User: The target is a DUF2949 domain-containing protein from Prochlorococcus, possibly just one domain of it, and the binder is an antibody Fv.

Target: MINTINSINPPSTELCNFIIDNLGISQGALELGIKRSCLENSPLPIVMWSYGLITLSQLKIILLWLKNN

Starting design: VH: EVQLVQSGAEVKKPGASVKVSCKASGYTFTDYDIHWVRQAPGQGLEWIGGIFLAFDITVYRRKFQGRVTMTADTSTSTVYMELSSLRSEDTAVYYCARELFLGGFDVWGQGTLVTVSS VL: DVQVTQSPSSLSASVGDRVTITCRSSQSIQNSWGINYLSWYLHKPGKAPQLLIYEDSNRASGVPDRFSGSGSGTDFTLTISSLQPEDFATYYCMQIGVEGNTFGQGTKVEIK

Predicted complex (target, then binder):
């Protein structure tokens, strides 16, 4: 039974490309974020911010992108 | 007219909690972030945290994590900041301020003096 | 996290003087579009702070054109081209880093 639909859908290819292409985040930092997102059952942007992989401004940019896409 | 109106001054003992309100008017409340900033006597401005209403996300500076809670009531367009386990160094003027996305803190509340003394 | 240092800590000036305040961060937080999320605030005792500049160089609504901001990377300046009586205040820059918003320590502009 899937109990995590509201918070842990795998990050889309589009989101991952946005993070790499527009925020200057390394592939390694993104991969760490994805791994932690899956392990912690938490959305990718929130996890990346909580682990210091992105700044607060980058978090807001990702959240706005998600809201518009 | 855009306004942020804060609750009145508070005097507290060490170990107590304080809850400061910030009522917004004159704009679409849920489009803006609300931030809390304080200034202790003789010190500069210090960001405490914020609530990003458009995203339903709350962020706190690490130093305040575990002692601060920020909540919003959209029916009254009011944000609250509660700071617990008060210490004398928490004596400060506390401001709320709004921000559209990353556009800076363009409207501020009048400030709320919180005094923590034995 | 980003360390933000303003200079000078204080200065004395006369009405009509050109004033320059600098804000230096320990690392660049410029996004891939070249935007610096740095803002400048004016603060007078007994009053709320006032936004002057956002995104390092954009004047906020209602801010006179004697205020200008510029900078790149880690070094940013606020310039007041001709100081007016209402400009004697403490000025703060603010930058955004991994632990949130960080204010510089402030620059007090006093009447000479």
């Amino acid at each position: 039974m899937i109990n995590t639909i509201n918070s842990i859908n795998p990050p889309s290819t589009e989101l991952c490309n946005f993070i790499i292409d527009n925020l200057g985040i390394s592939q390694g930092a993104l991969e760490l974020g994805i791994k932690r997102s899956c392990l912690e059952n938490s959305p990718l942007p929130i996890v990346m911010w909580s682990y210091g992989l992105i700044t607060l401004s980058q978090l807001k940019i990702i959240l706005l992108w998600l809201k518009n896409n | 007219e855009v306004q942020l109106v804060q609750s009145g001054a508070e005097v507290k003992k060490p170990g107590a909690s304080v809850k400061v309100s910030c009522k917004a008017s004159g704009y679409t409340f849920t489009d803006y972030d609300i931030h809390w900033v304080r200034q202790a006597p003789g010190q500069g401005l210090e960001w405490i945290g914020g609530i990003f209403l458009a995203f339903d996300i709350t962020v706190y500076r690490r130093k305040f994590q575990g002692r601060v809670t920020m909540t919003a009531d959209t029916s009254t367009s009011t944000v609250y900041m509660e700071l617990s386990s008060l210490r004398s160094e928490d004596t400060a003027v506390y401001y709320c301020a709004r921000e559209l996305f990353l556009g800076g803190f363009d409207v501020w509340g009048q400030g709320t003096l919180v005094t923590v003394s034995s | 996290d980003v360390q933000v240092t303003q200079s000078p800590s204080s200065l004395s000036a006369s009405v009509g003087d050109r004033v320059t305040i600098t804000c230096r961060s320990s690392q660049s937080i410029q996004n891939s579009w070249g935007i610096n999320y740095l803002s400048w605030y004016l603060h007078k005792p007994g009053k709320a702070p006032q936004l002057l500049i956002y995104e390092d160089s954009n004047r906020a609504s209602g801010v006179p054109d004697r205020f200008s901001g510029s900078g790149s990377g880690t070094d940013f300046t606020l310039t007041i081209s001709s100081l007016q009586p209402e400009d004697f205040a403490t000025y703060y820059c603010m930058q955004i880093g991994v632990e949130g918003n960080t204010f510089g320590q402030g620059t007090k502009v006093e009447i000479k």

Where does the antibody sit?

Advisor: On a mostly helical surface. H:D33 and H:E99 form salt bridges with target K60, while hydrophobic side chains cover L56, I61, L63 and L64. H: and L: mark the heavy and light chains, unprefixed residues are the target's, and numbering runs sequentially along each chain. All structures and effects on binding here are computed estimates, not measurements.

User: In the first round, is the L:N31E variant expected to keep, gain or lose binding?

Advisor: Likely to gain binding, by a large margin. L:N31 only grazes I61, the glutamate has no steady target contact, and L:S32 loses its hydrogen bond to the N22 backbone. These contacts do not explain the gain. The substitution is carried forward.

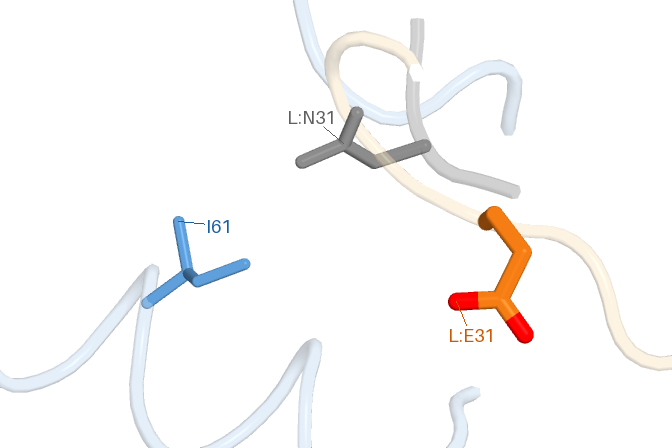
L:N31E beside I61, with the old side chain gray, the new one orange and the target's residues blue. Throughout, dashed lines are the polar contacts of just the one model drawn; the text follows the consensus of the predictions, so the two can differ.

User: What is the expected effect of H:F101Y?

Advisor: It is expected to diminish binding greatly. H:F101 lies against K60, I61 and L64, and its backbone hydrogen-bonds to K60. With tyrosine, the complex cannot be placed reliably. The added hydroxyl may be hard to accommodate on this largely nonpolar patch. Phenylalanine stays.

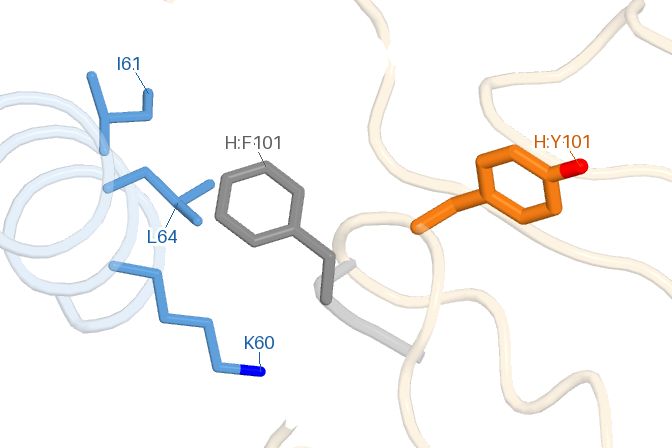
H:F101Y with K60, I61 and L64.

User: Is binding gained or reduced with H:F52Y/H:F55S?

Advisor: Sharply reduced, in the prediction. H:F52 rests on L56 and K60, and H:F55 covers L63, L64 and K67, but the variant has no dependable pose. Losing one ring or adding a hydroxyl to the other could be responsible, and this round cannot separate them. Neither is kept.

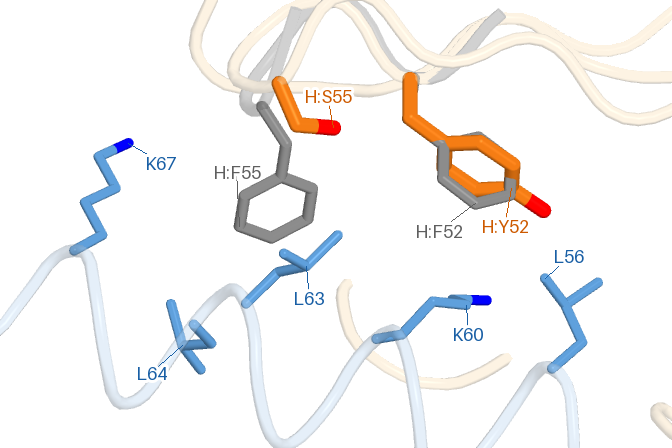
H:F52Y/H:F55S with L56, K60, L63, L64 and K67.

User: Should H:L102W keep, gain or lose binding?

Advisor: Likely to lose binding heavily. The leucine fits against S57, K60 and I61, whereas tryptophan leaves the binding arrangement uncertain. Its double ring is probably too bulky for the space, so leucine remains.

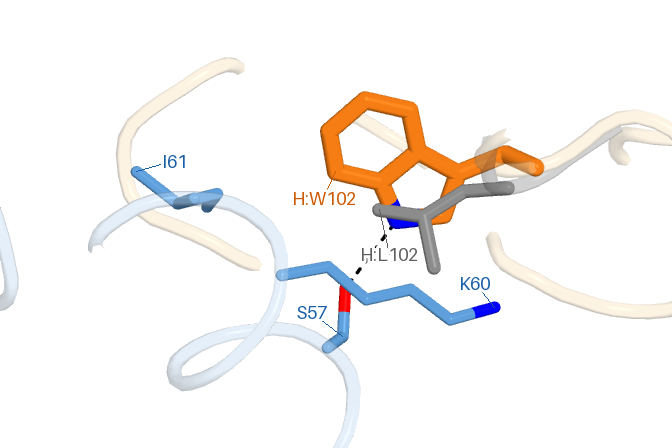
H:L102W with S57, K60 and I61.

User: What effect is expected from L:Y37I?

Advisor: Binding is expected to diminish greatly. The tyrosine leans on S57, and no trustworthy pose emerges with isoleucine. A shorter, branched side chain may fail to reach the helix. The substitution is dropped.

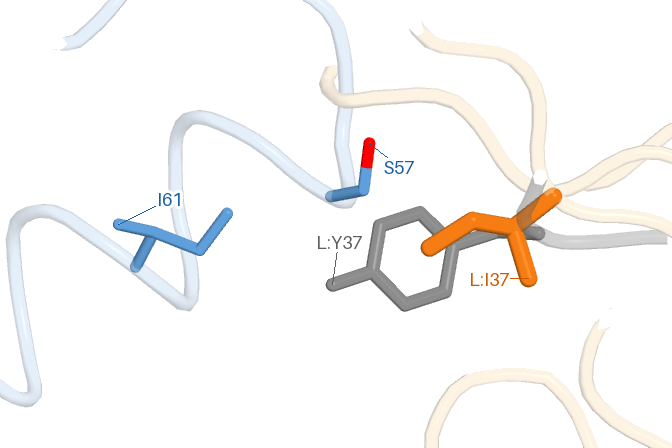
L:Y37I with S57 and I61, the variant laid onto the earlier design's pose.

User: Is binding gained or reduced with H:I57V?

Advisor: Gained, according to the prediction. Isoleucine touches I5, I46 and L63. Valine, one carbon smaller, retains I46 and L63, while H:L102 loses contact with I61. The smaller side chain may settle more comfortably, though the contacts alone do not explain the gain. The best design so far now carries L:N31E/H:I57V.

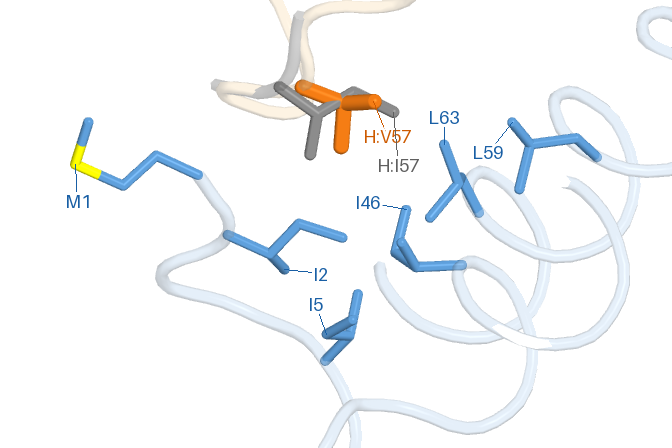
H:I57V with nearby residues including I5, I46, L59 and L63.

User: Is L:Q30R expected to keep, gain or lose binding?

Advisor: Likely to keep it about the same. Glutamine only brushes L23, G24 and Q58, and arginine finds no lasting partner, so little seems to be at stake. Glutamine stays.

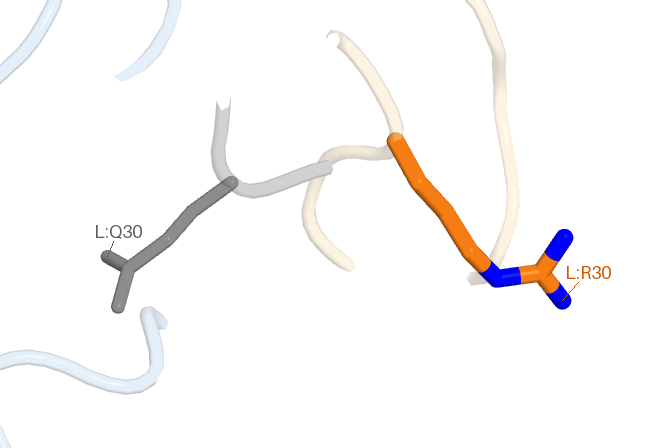
L:Q30R, with the old binder laid onto the new pose and no target residue close enough to draw.

User: What should H:F101I do to binding?

Advisor: It is expected to diminish it greatly. The backbone hydrogen bond to K60 survives, but the packing against K60, I61 and L64 disappears, as does the H:A54 backbone bond to K67. Hydrophobicity alone seems insufficient without the ring's reach and shape. Isoleucine is not adopted.

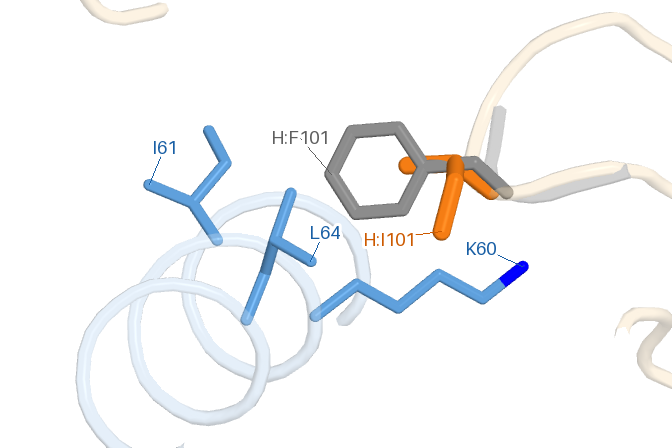
H:F101I with K60, I61 and L64.

User: Is binding gained or reduced with L:Q30K?

Advisor: Neither; it is predicted to be about unchanged. Like arginine, lysine gives up glutamine's glancing contacts and makes no steady ones. A positive charge here appears to offer nothing, and the best design so far stands.

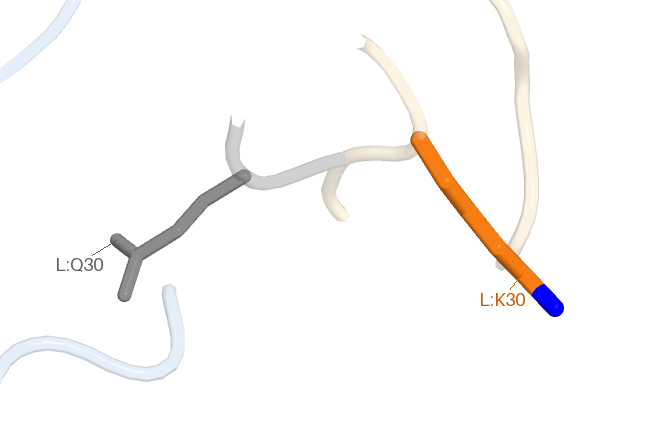
L:Q30K, with the old binder laid onto the new pose and no target residue within drawing range.

User: Would H:D56S/H:F101Q keep, gain or lose binding?

Advisor: Likely to lose a great deal. H:D56 scarcely reaches N3, while H:F101 covers K60, I61 and L64, and the variant has no reliable placement. Given the earlier rounds, trading the ring for a polar amide is the likelier cause, but neither substitution is tested alone. Both are discarded.

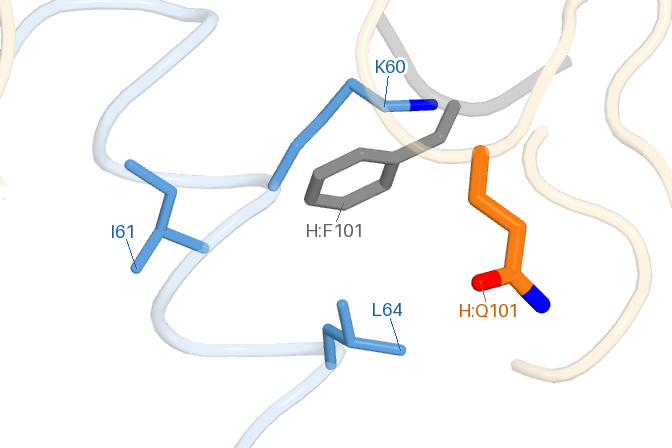
H:F101Q with K60, I61 and L64.

User: What is the expected effect of H:F101L?

Advisor: Expected to diminish binding, though less severely than isoleucine. Leucine keeps the backbone bond to K60 and still meets L64, but no longer packs against K60 or I61. A hydrogen bond from H:R62 to the S50 backbone also goes. Leucine seems to fill only part of the ring's space, and phenylalanine is retained.

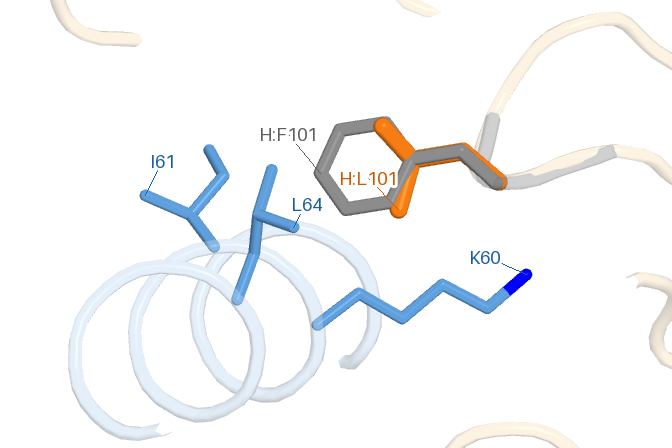
H:F101L with K60, I61 and L64.

User: Is binding gained or reduced with L:S32P?

Advisor: Neither; modelled binding is about the same. Proline preserves serine's contact with L23 and adds I61, and H:L102 regains I61 too. The extra contacts bring no clear benefit, so serine stays.

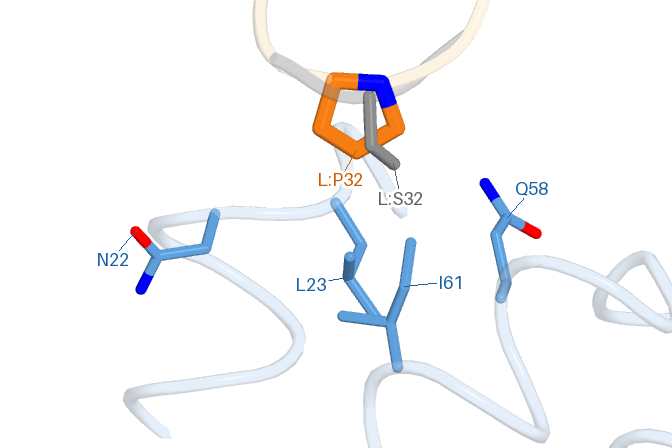
L:S32P with N22, L23, Q58 and I61.

User: Is L:V98S likely to keep, gain or lose binding?

Advisor: Likely to lose it by a wide margin. Valine sits against G52 and T55, whereas serine merely skims W49 and T55, and the H:R62 bond to S50 is lost. A small polar group probably cannot cover this target loop as valine's methyl groups do. Valine remains.

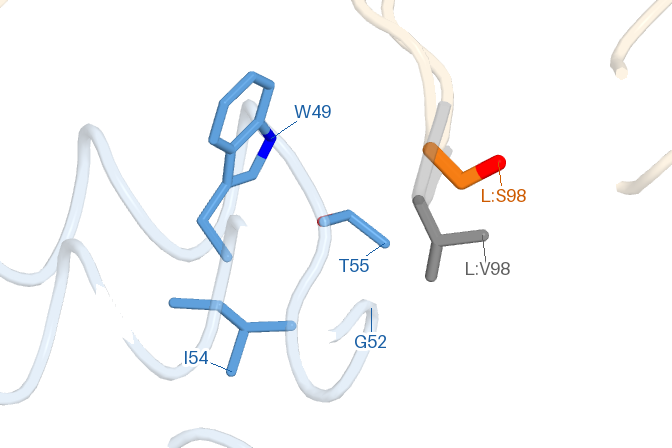
L:V98S with W49, G52, I54 and T55.

User: What effect is expected from L:G100L?

Advisor: Greatly diminished binding is expected. Glycine lies just within reach of W49 and L56, and leucine leaves the pose unresolved. There may be no room for a side chain, or the loop may need glycine's backbone freedom. Glycine is kept.

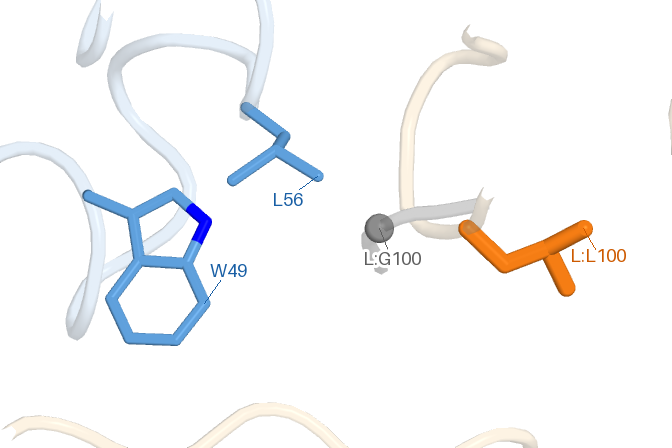
L:G100L with W49 and L56.

User: Is binding gained or reduced with H:F52L/L:D56A?

Advisor: Gained, as modelled. H:L52 keeps the ring's contact with K60 but not with target L56, and neither L:D56 nor L:A56 steadily touches the target. Elsewhere, L:W33 picks up L23, and the H:R62 bond to S50 goes, suggesting that bond is dispensable. The interface may shift favorably, but neither substitution can take the credit alone. Both join the best design so far.

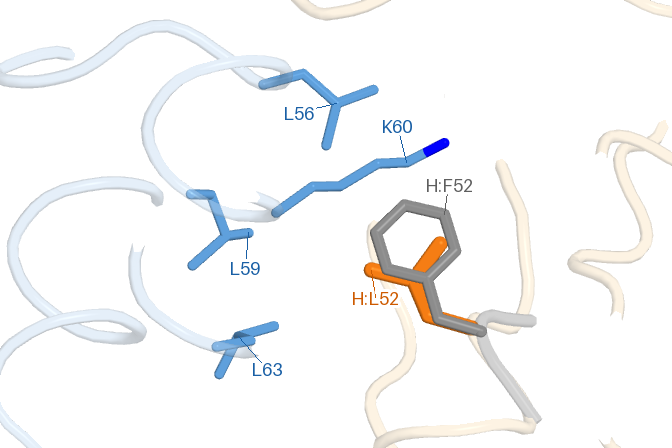
H:F52L with L56, L59, K60 and L63.

User: Should L:W33H keep, gain or lose binding?

Advisor: Likely to keep it at roughly the same level. Tryptophan lies across L23 and I61, while the smaller histidine only grazes I61. L:S32 comes to rest on L23, which may compensate. The substitution is not carried forward.

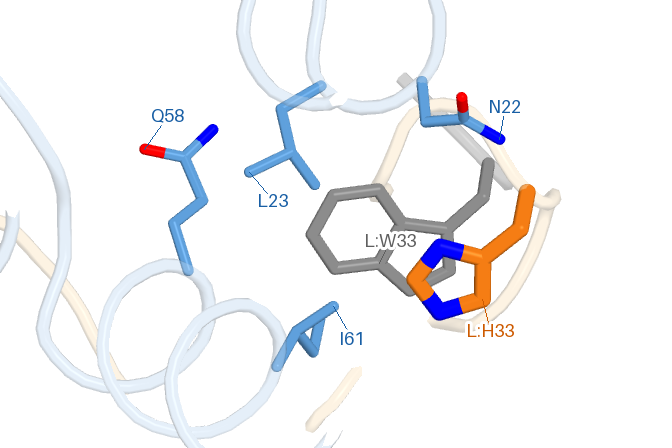
L:W33H with N22, L23, Q58 and I61.

User: Which design ranks best overall?

Advisor: The one carrying H:F52L/H:I57V/L:N31E/L:D56A, which is predicted to bind far better than the start and has a confidently modelled interface. In this complex L:E31 hydrogen-bonds to T55 and S57, contacts not seen in the round that introduces it.

Its sequence: VH: EVQLVQSGAEVKKPGASVKVSCKASGYTFTDYDIHWVRQAPGQGLEWIGGILLAFDVTVYRRKFQGRVTMTADTSTSTVYMELSSLRSEDTAVYYCARELFLGGFDVWGQGTLVTVSS VL: DVQVTQSPSSLSASVGDRVTITCRSSQSIQESWGINYLSWYLHKPGKAPQLLIYEASNRASGVPDRFSGSGSGTDFTLTISSLQPEDFATYYCMQIGVEGNTFGQGTKVEIK

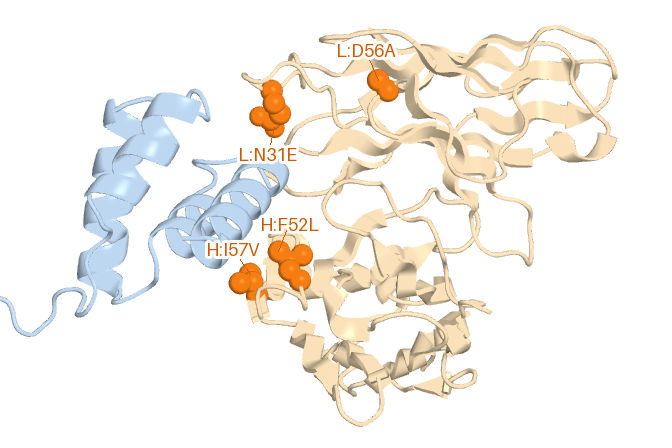
The whole final complex, with the target pale blue, the binder pale orange and the side chains that differ from the start as orange spheres.

User: What does this target want from a binder?

Advisor: The predictions favor surrounding K60, with acidic H:D33 and H:E99 pairing with its charge and H:L52, H:F101 and H:L102 packed around it. Phenylalanine at H:101, which also covers I61 and L64, outranks every replacement tried.

Around that center, the favored design is mostly hydrophobic. H:W47, H:V59 and L:I96 enclose L56, H:F55 spans L63, L64 and K67, and L:Y37 meets S57. Compact valines suit H:57, against I46 and L63, and L:98, against G52 and T55. Backbone hydrogen bonds link L:G97 to L56 and H:A54 to K67. Glutamate is preferred to asparagine at L:31, while the substitutions tried at L:30, L:32 and L:33 matter little.

The predictions argue against polar or smaller side chains at H:101, added bulk at H:102 or L:100, isoleucine at L:37, serine at L:98, and the H:F52Y/H:F55S pair.